Interviewer: The target is a DUF424 domain-containing protein from unclassified Candidatus Bathyarchaeota, and the binder is an antibody Fv.

Target sequence: MSIKYSGTQAIVAICDEELLGKTLRDGRIVFHISEEFYGGQLMDVDTALEIAAQYSVVNMVGERVVSRAIELGMVHKAAVIRISGVPHAMILKTWL

Starting design: VH: QVQLVQSGAEVKKPGASVKVSCKASGYNFTDYDINWMRQAPGQGLEWMGWIDTKNGKPTYADKFQGRVTFTLDTSISTAYMELSRLRSDDTAVYYCARGGNLLDPEDEAKWGQGTLVTVSS VL: DVVMTQSPLSLPVTLGQPASISCRSSQSLYLFLDVYLLHWYLQKPGQSPQLLIYLASKRAWGVPDRFSGSGSGTDFTLKISRVEAEDVGVYYCMQSLNVPYTFGQGTKLEIK

Predicted complex (target, then binder):
């Protein structure tokens, strides 16, 4: 898990541990799971999602973190994109 | 259904204060923050700030800092905006809005109907 | 503050013809990956504003596919492929990357 900033927005980035640094390819889609963006503190999924629940912008990759986020109602399953079978989801709560 | 119903139009003199209410229904009030905007007649929109409905902490745009106060009464699912030391250029329609998760098709932002505040001498 | 500049400010269009509205921000609206916090609103006469396009290019629920958004960085465009009478109103771009959130001046679309 890592926390980054763009402008005034805090961004929580989470990926399943085994995916870090890998590149997913699915037809024309190429998605690199950057250590720069997703790398940070290692923790269990429920701890990571408990922290992420405090933020408006969350980006997550991997079956464990995404499936658990859906179970907790943090992510609507219709908003999940799969790249080479690996789920990716975002939370984007705006004040408008 | 999600609804935000604002208080009625107000006419004020310069130097007075106005308090606009925004009553929410159809959802859990403390799950969503309330934003305030205004629109002067014939002009564009201006964001005034927002209030966190879980803890009551406001954030004000710098232009309004010191003149605007956002408050809540969570027992009646209502947010308030009070603007003090009114000037004629504060004449506008004031809107409240509830945000949403942009990536959830069932969680859309909703706006109140607007409240006209007229400041005239 | 992030300044949002729209062009044109007045847009008379013949029914059935395309329309295009430009929005430029004084700073990049980049959030992460390919996501930009730039949104388009339509305010129809006598109504409160409604979300039309979010994240530069995604249509809000119930928005017809004749509306499209594009752009990146500081330059964004809203297009209407075939203008209909119900499209009349004022179009605003808005950024939500930096507080205070700021709107463009508005583009008034009219049928001529």
């Amino acid at each position: 898990m890592s926390i980054k900033y763009s402008g005034t927005q805090a961004i929580v980035a989470i990926c399943d541990e085994e995916l870090l640094g890998k590149t997913l390819r699915d037809g024309r889609i190429v998605f690199h799971i950057s250590e720069e963006f997703y790398g940070g503190q290692l923790m269990d999924v429920d701890t990571a999602l408990e922290i992420a629940a405090q933020y408006s912008v969350v980006n997550m990759v991997g079956e464990r973190v995404v499936s658990r986020a859906i179970e907790l109602g943090m992510v609507h399953k219709a908003a999940v994109i799969r790249i080479s079978g690996v789920p990716h989801a975002m939370i984007l709560k705006t004040w408008l | 259904q999600v609804q935000l119903v604002q208080s009625g139009a107000e006419v004020k003199k310069p130097g007075a204060s106005v308090k606009v209410s925004c009553k929410a229904s159809g959802y859990n009030f403390t799950d969503y923050d309330i934003n305030w905007m205004r629109q002067a007649p014939g002009q564009g929109l201006e964001w005034m700030g927002w209030i966190d409905t879980k803890n009551g902490k406001p954030t004000y745009a710098d232009k309004f800092q010191g003149r605007v106060t956002f408050t809540l009464d969570t027992s009646i699912s209502t947010a308030y905006m009070e603007l003090s030391r009114l000037r004629s250029d504060d004449t506008a329609v004031y809107y409240c809005a509830r945000g949403g998760n942009l990536l959830d098709p069932e969680d859309e932002a909703k706006w109140g109907q607007g409240t006209l505040v007229t400041v005239s001498s | 503050d992030v300044v949002m500049t729209q062009s044109p400010l007045s847009l008379p269009v013949t029914l059935g013809q395309p329309a295009s509205i430009s929005c430029r921000s004084s700073q990049s609206l980049y959030l992460f990956l390919d996501v930009y916090l730039l949104h388009w609103y339509l305010q129809k006469p006598g109504q409160s504003p409604q979300l039309l396009i979010y994240l530069a290019s995604k249509r809000a629920w119930g928005v017809p596919d004749r509306f499209s958004g594009s752009g990146s960085g500081t330059d964004f465009t809203l297009k209407i492929s075939r203008v209909e009478a119900e499209d009349v109103g004022v179009y605003y771009c808005m950024q939500s990357l930096n507080v205070p959130y700021t709107f463009g001046q508005g583009t008034k679309l009219e049928i001529k």

Where do they meet?

Designer: At a largely hydrophobic face of the target's strands, a neighbouring loop and the C-terminal tail. Every structure and binding effect here is computed, not measured. Binder residues carry VH or VL and are numbered sequentially along each chain; all others are the target's. Each variant is built on and compared with the reference, the best design so far.

Interviewer: VH G100 makes a backbone hydrogen bond with target T94, and VL L31 rests against target Q9 and I11. True or false: VH G100H with VL L31N would boost affinity.

Designer: False; predicted affinity falls sharply. No reliable pose emerges, so contacts cannot explain why.

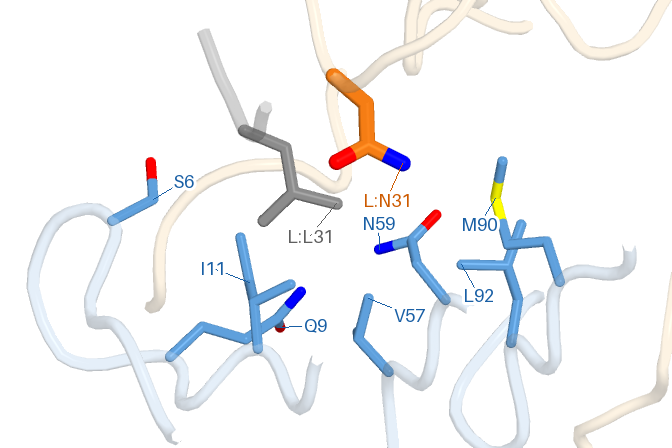
VL L31N near target Q9 and I11, with the old side chain gray, the new one orange and target residues blue. Only one of the repeated predictions is pictured each time, with dashes for its possible hydrogen bonds; the text follows the consensus of the predictions, so the two can differ.

Interviewer: VH D33 has no stable target contact. What happens when VH D33I accompanies VL L31I, again beside target Q9 and I11?

Designer: Binding is predicted to deteriorate, and the pose is again uncertain. Isoleucine keeps VL position 31 hydrophobic, so either shape matters there or the VH mutation is costly.

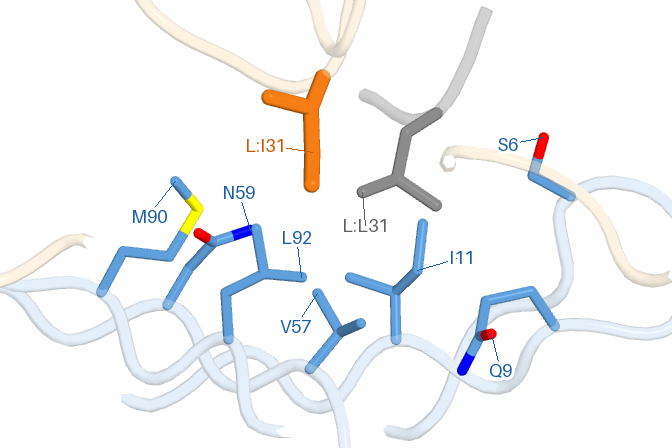
VL L31I with target Q9, I11 and V57.

Interviewer: VH G99 grazes target T94 and W95, while VL L33 lies against target F31. Briefly: VH G99S plus VL L33Q, and binding?

Designer: A large predicted improvement, making this the reference. VL Q33 keeps the F31 contact and hydrogen-bonds to target Y38 and N59, while VH S99 settles against T94. Glutamine plausibly satisfies polar groups that leucine cannot, though either mutation may contribute.

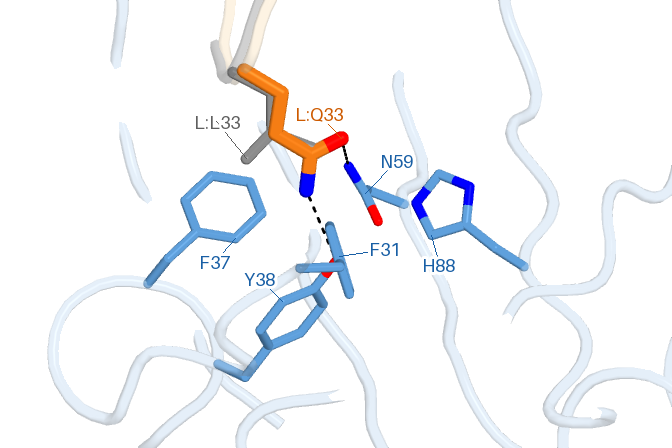
VL L33Q with target F31, Y38 and N59.

Interviewer: VH D104 touches target H76. VL L97 touches target S6 and Q9, and its backbone bonds to T8. Say whether VH D104Y with VL L97Q raises binding.

Designer: It doesn't; it lowers predicted binding. The tyrosine bonds to the backbone of target M74 and H76, and the glutamine to S6, but VH L102 loses its hold on target L92. The new bonds apparently don't repay the losses.

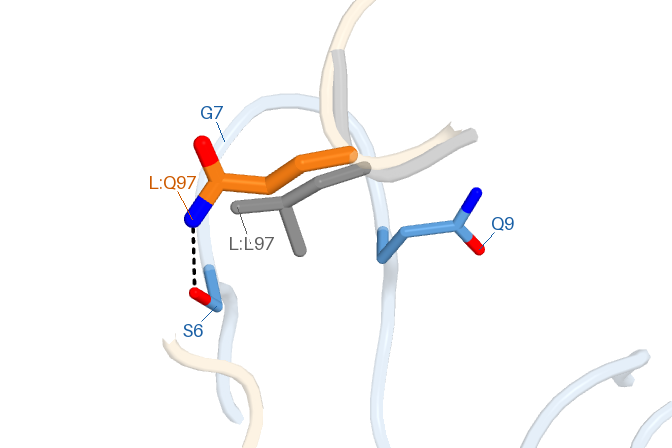
VL L97Q with target S6, G7 and Q9.

Interviewer: VH N35 hydrogen-bonds to target W95, and the VL S96 backbone to target Q9. What happens in the VH N35D, VL S96L variant?

Designer: Modelled binding goes down steeply. The Q9 bond survives, but VH D35 touches target L96 instead of W95. A charge beside that hydrophobic tail may be costly, as may the leucine's bulk.

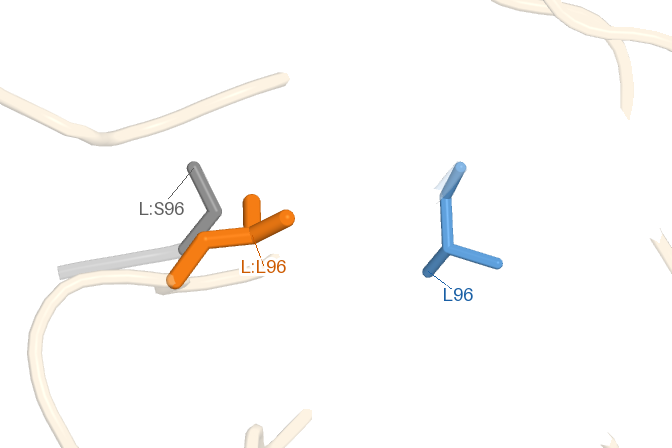
VL S96L with target L96.

Interviewer: VL F32 nestles among target I11, F37, V57, N59 and M90. True or false: VL F32P, with VH N35P at the W95 contact, would boost affinity.

Designer: False; computed affinity drops greatly. VL P32 reaches only F37, and VH P35 trades W95 for target L96. Proline probably leaves the aromatic ring's space empty, and either proline could distort the backbone.

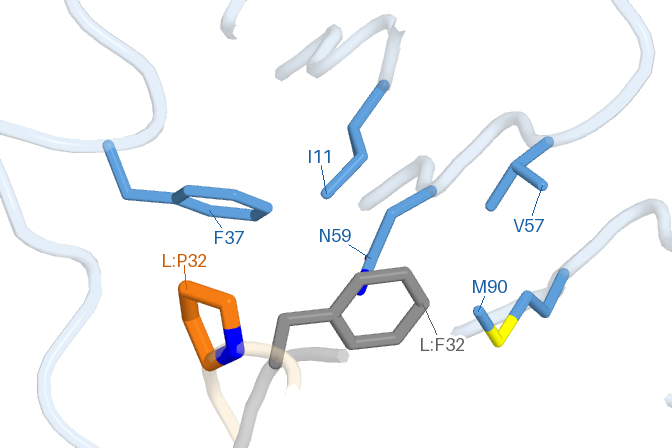
VL F32P with target I11, F37, V57, N59 and M90.

Interviewer: VH P105 touches target H76. What happens when the binder carries VH P105N and VL L31E, replacing the leucine against target Q9 and I11?

Designer: Binding is expected to deteriorate badly. Without a dependable pose, a penalty for charge near I11 is only a guess.

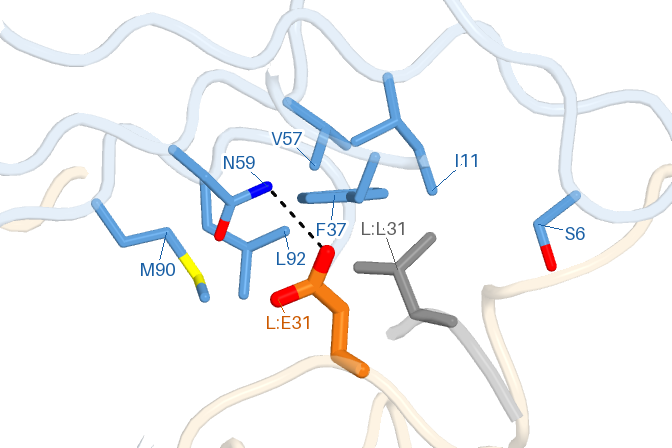
VL L31E with target I11, V57 and M90.

Interviewer: VH L102 pairs backbones with target L92 and touches L92, T94 and L96. VL V35 meets target M90. Briefly: VH L102S plus VL V35I?

Designer: That improves predicted binding and becomes the reference. The serine adds hydrogen bonds to the backbone of target M90 and L92, and the larger isoleucine reaches L92 too. The pose shifts, with VH N35 and VH M37 exchanging target W95 for L96. Bonding, packing or the shift could each be responsible.

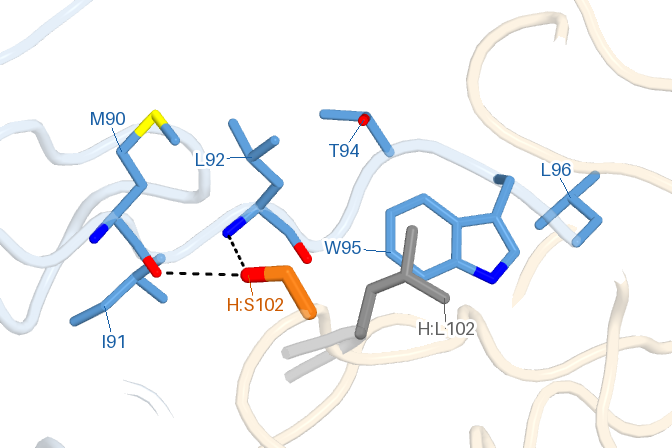
VH L102S with target M90, L92, T94 and L96.

Interviewer: The VL Y30 backbone bonds to target S6, and VL S96 bonds to target Q9 and T94. Say whether VL Y30Q with VL S96N raises binding.

Designer: It doesn't; the prediction is far lower. Those bonds persist, so they don't explain it. Elsewhere, VL H39 loses its bond to target T94 and VH W111 leaves target L96, perhaps reflecting a poorly seated tail.

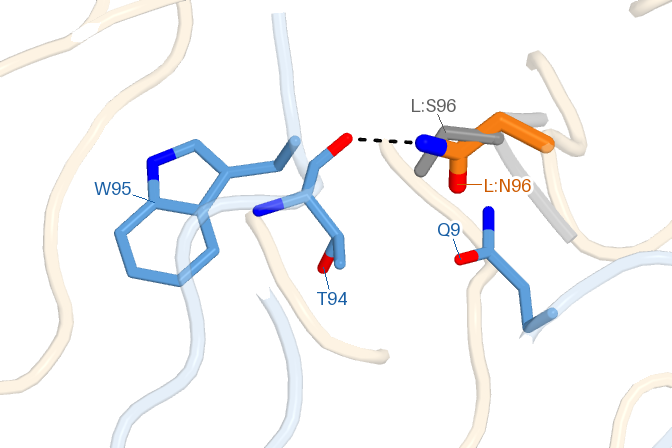
VL S96N with target Q9, T94 and W95.

Interviewer: VL Y54 and VL L55 both touch target W95, the latter also L92. What happens in the VL Y54I, VL L55F variant?

Designer: Predicted binding stays about level, and the reference is unchanged. Both residues keep their partners, suggesting this patch tolerates different hydrophobic shapes.

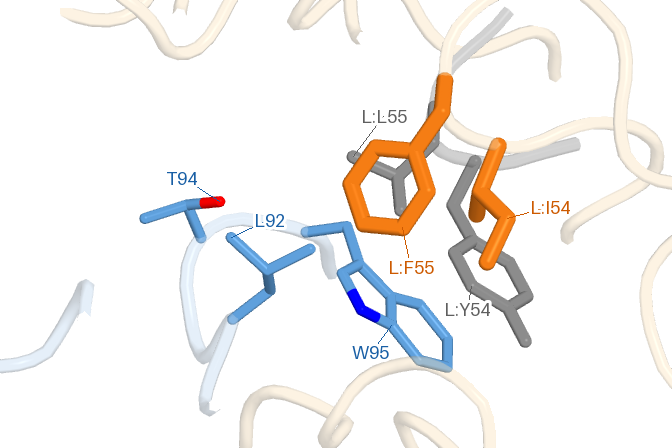
VL Y54I and VL L55F with target L92, T94 and W95.

Interviewer: VL L37 contacts target Q9 and T94, and VL L97 now lies along target S6, G7 and Q9. True or false: VL L37A with VL L97Y would boost affinity.

Designer: False; expected affinity is much lower. Alanine makes no lasting contact, probably being too short. Tyrosine gains a bond to the G7 backbone, but neither side chain now rests on Q9.

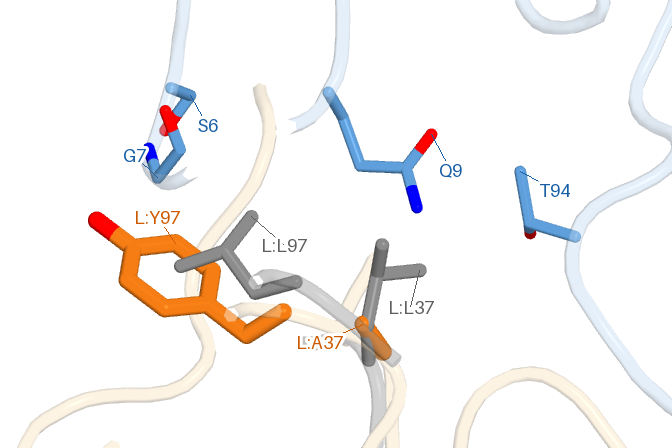
VL L37A and VL L97Y with target S6, G7, Q9 and T94.

Interviewer: What happens with VL Y30N and VL L97I, at those same contacts along target S6 to Q9?

Designer: Computed binding deteriorates. Both keep their backbone bonds, but isoleucine loses G7 and Q9, and VL Q33 loses target F31 and Y38. Branching nearer the backbone may suit this loop less well.

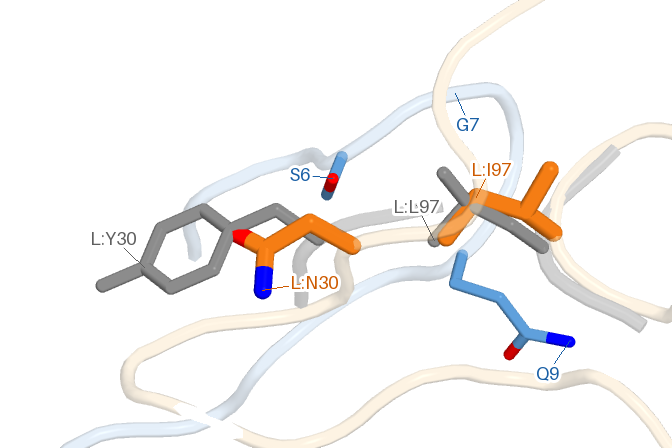
VL Y30N and VL L97I with target S6, G7 and Q9.

Interviewer: Briefly: VL L55F, beside target L92 and W95, plus VL L97M, beside S6, G7 and Q9?

Designer: That impairs predicted binding. Phenylalanine keeps its partners, while methionine gives up G7 and Q9. Since VL L55F appears in a neutral variant, suspicion falls on methionine, without proof.

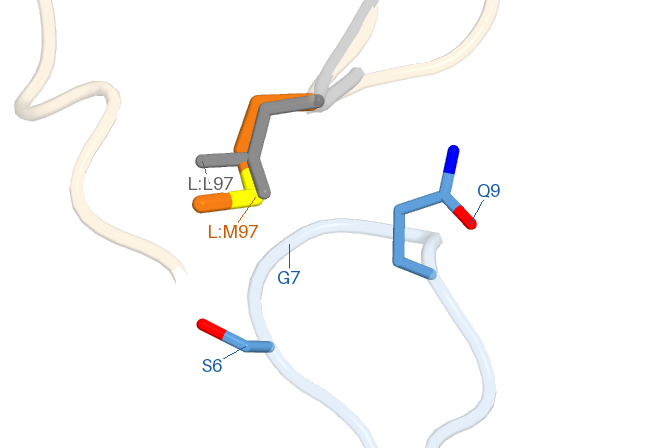
VL L97M with target S6, G7 and Q9.

Interviewer: VH N101 touches target K93, and VH L103 touches target V75 and I91. Say whether VH N101R with VH L103I raises binding.

Designer: It does in the prediction, and this becomes the reference. VH R101 takes over backbone pairing with target L92 from VH S102, whose backbone now bonds to target W95. VH I103 only brushes M90 and L92. The gain may come from the loop resettling, since no salt bridge appears for arginine.

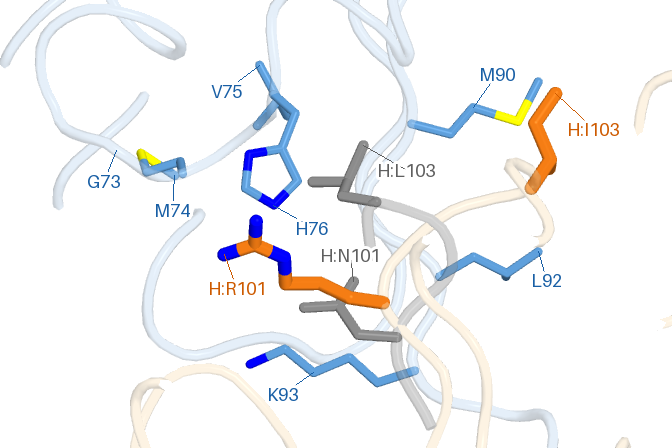
VH N101R and VH L103I with target V75, M90, L92 and K93.

Interviewer: VH E108 skims target W95, while VL Q33 touches target F31 and bonds to Y38 and N59. What happens in the VH E108L, VL Q33M variant?

Designer: Modelled binding goes down. The leucine still hardly reaches W95. Methionine lies against F31, F37 and Y38 without the hydrogen bonds, suggesting that extra packing cannot replace them.

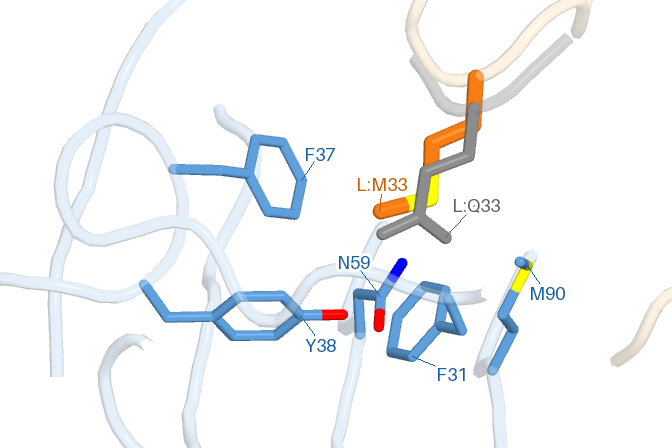
VL Q33M with target F31, F37, Y38 and N59.

Interviewer: VH S99 now contacts target K93. True or false: VH S99D, with VL L97Y against target S6, G7 and Q9, would boost affinity.

Designer: False; predicted affinity falls a long way. Despite its opposite charge, aspartate scarcely meets K93, and the positive VH R101 ends up near that lysine. Tyrosine adds hydrogen bonds but again loses Q9. Repulsion and lost packing may both count.

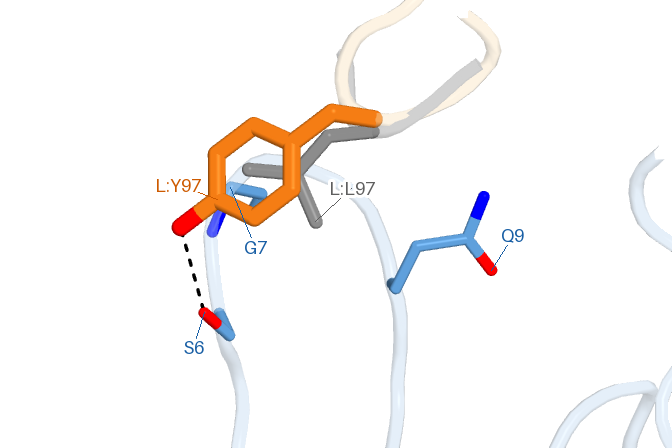
VL L97Y with target S6, G7 and Q9.

Interviewer: VL L31 sits on target I11, and VL Q33 still holds F31, Y38 and N59. What happens when the binder carries VL L31D and VL Q33V?

Designer: Binding is predicted to deteriorate severely. Aspartate hardly reaches I11, valine keeps only F31, and VL F32 between them loses target I11 and V57. The loop seems to lose hydrophobic and polar anchors together.

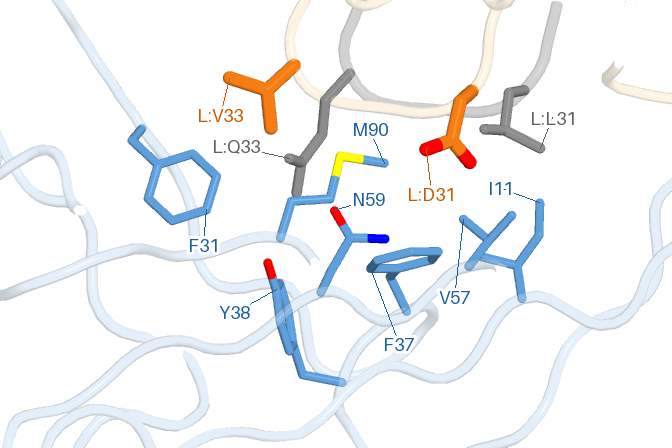
VL L31D and VL Q33V with target I11, F31, Y38 and N59.

Interviewer: Which design comes out best overall?

Designer: The one carrying VH G99S, VH N101R, VH L102S, VH L103I, VL L33Q and VL V35I. Its predicted binding is far better than the start's, and its interface is modelled with confidence.

Final design: VH: QVQLVQSGAEVKKPGASVKVSCKASGYNFTDYDINWMRQAPGQGLEWMGWIDTKNGKPTYADKFQGRVTFTLDTSISTAYMELSRLRSDDTAVYYCARSGRSIDPEDEAKWGQGTLVTVSS VL: DVVMTQSPLSLPVTLGQPASISCRSSQSLYLFQDIYLLHWYLQKPGQSPQLLIYLASKRAWGVPDRFSGSGSGTDFTLKISRVEAEDVGVYYCMQSLNVPYTFGQGTKLEIK

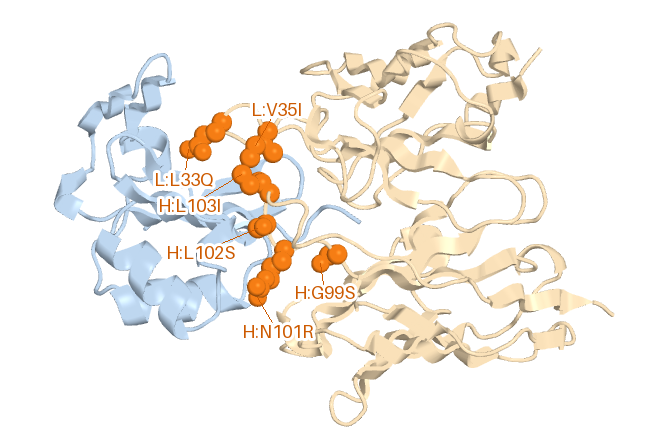
The final complex, with the target pale blue, the binder pale orange and side chains that differ from the start as orange spheres.

Interviewer: What does this target want from a binder?

Designer: The mutations come in pairs, so single-position preferences are inferences. The predictions favor leucine at VL 31 and phenylalanine at VL 32 against the hydrophobic face around target I11, with glutamine at VL 33 bonding to target Y38 and N59. They favor leucine at VL 97 along target S6 to Q9, and substantial hydrophobic side chains at VL 35 and VL 37.

Along the target's tail, they favor serines at VH 99 and VH 102, arginine at VH 101 and isoleucine at VH 103, in a loop that holds target L92 and W95 largely through its backbone. VH N35, VH M37 and VH W111 surround target L96, while VL 54 and VL 55 allow some hydrophobic variation.

They argue against polar or charged residues at VL 31, aspartate at VH 35 or VH 99, proline at VH 35 or VL 32, larger residues at VL 96, and giving up close packing merely to add hydrogen bonds.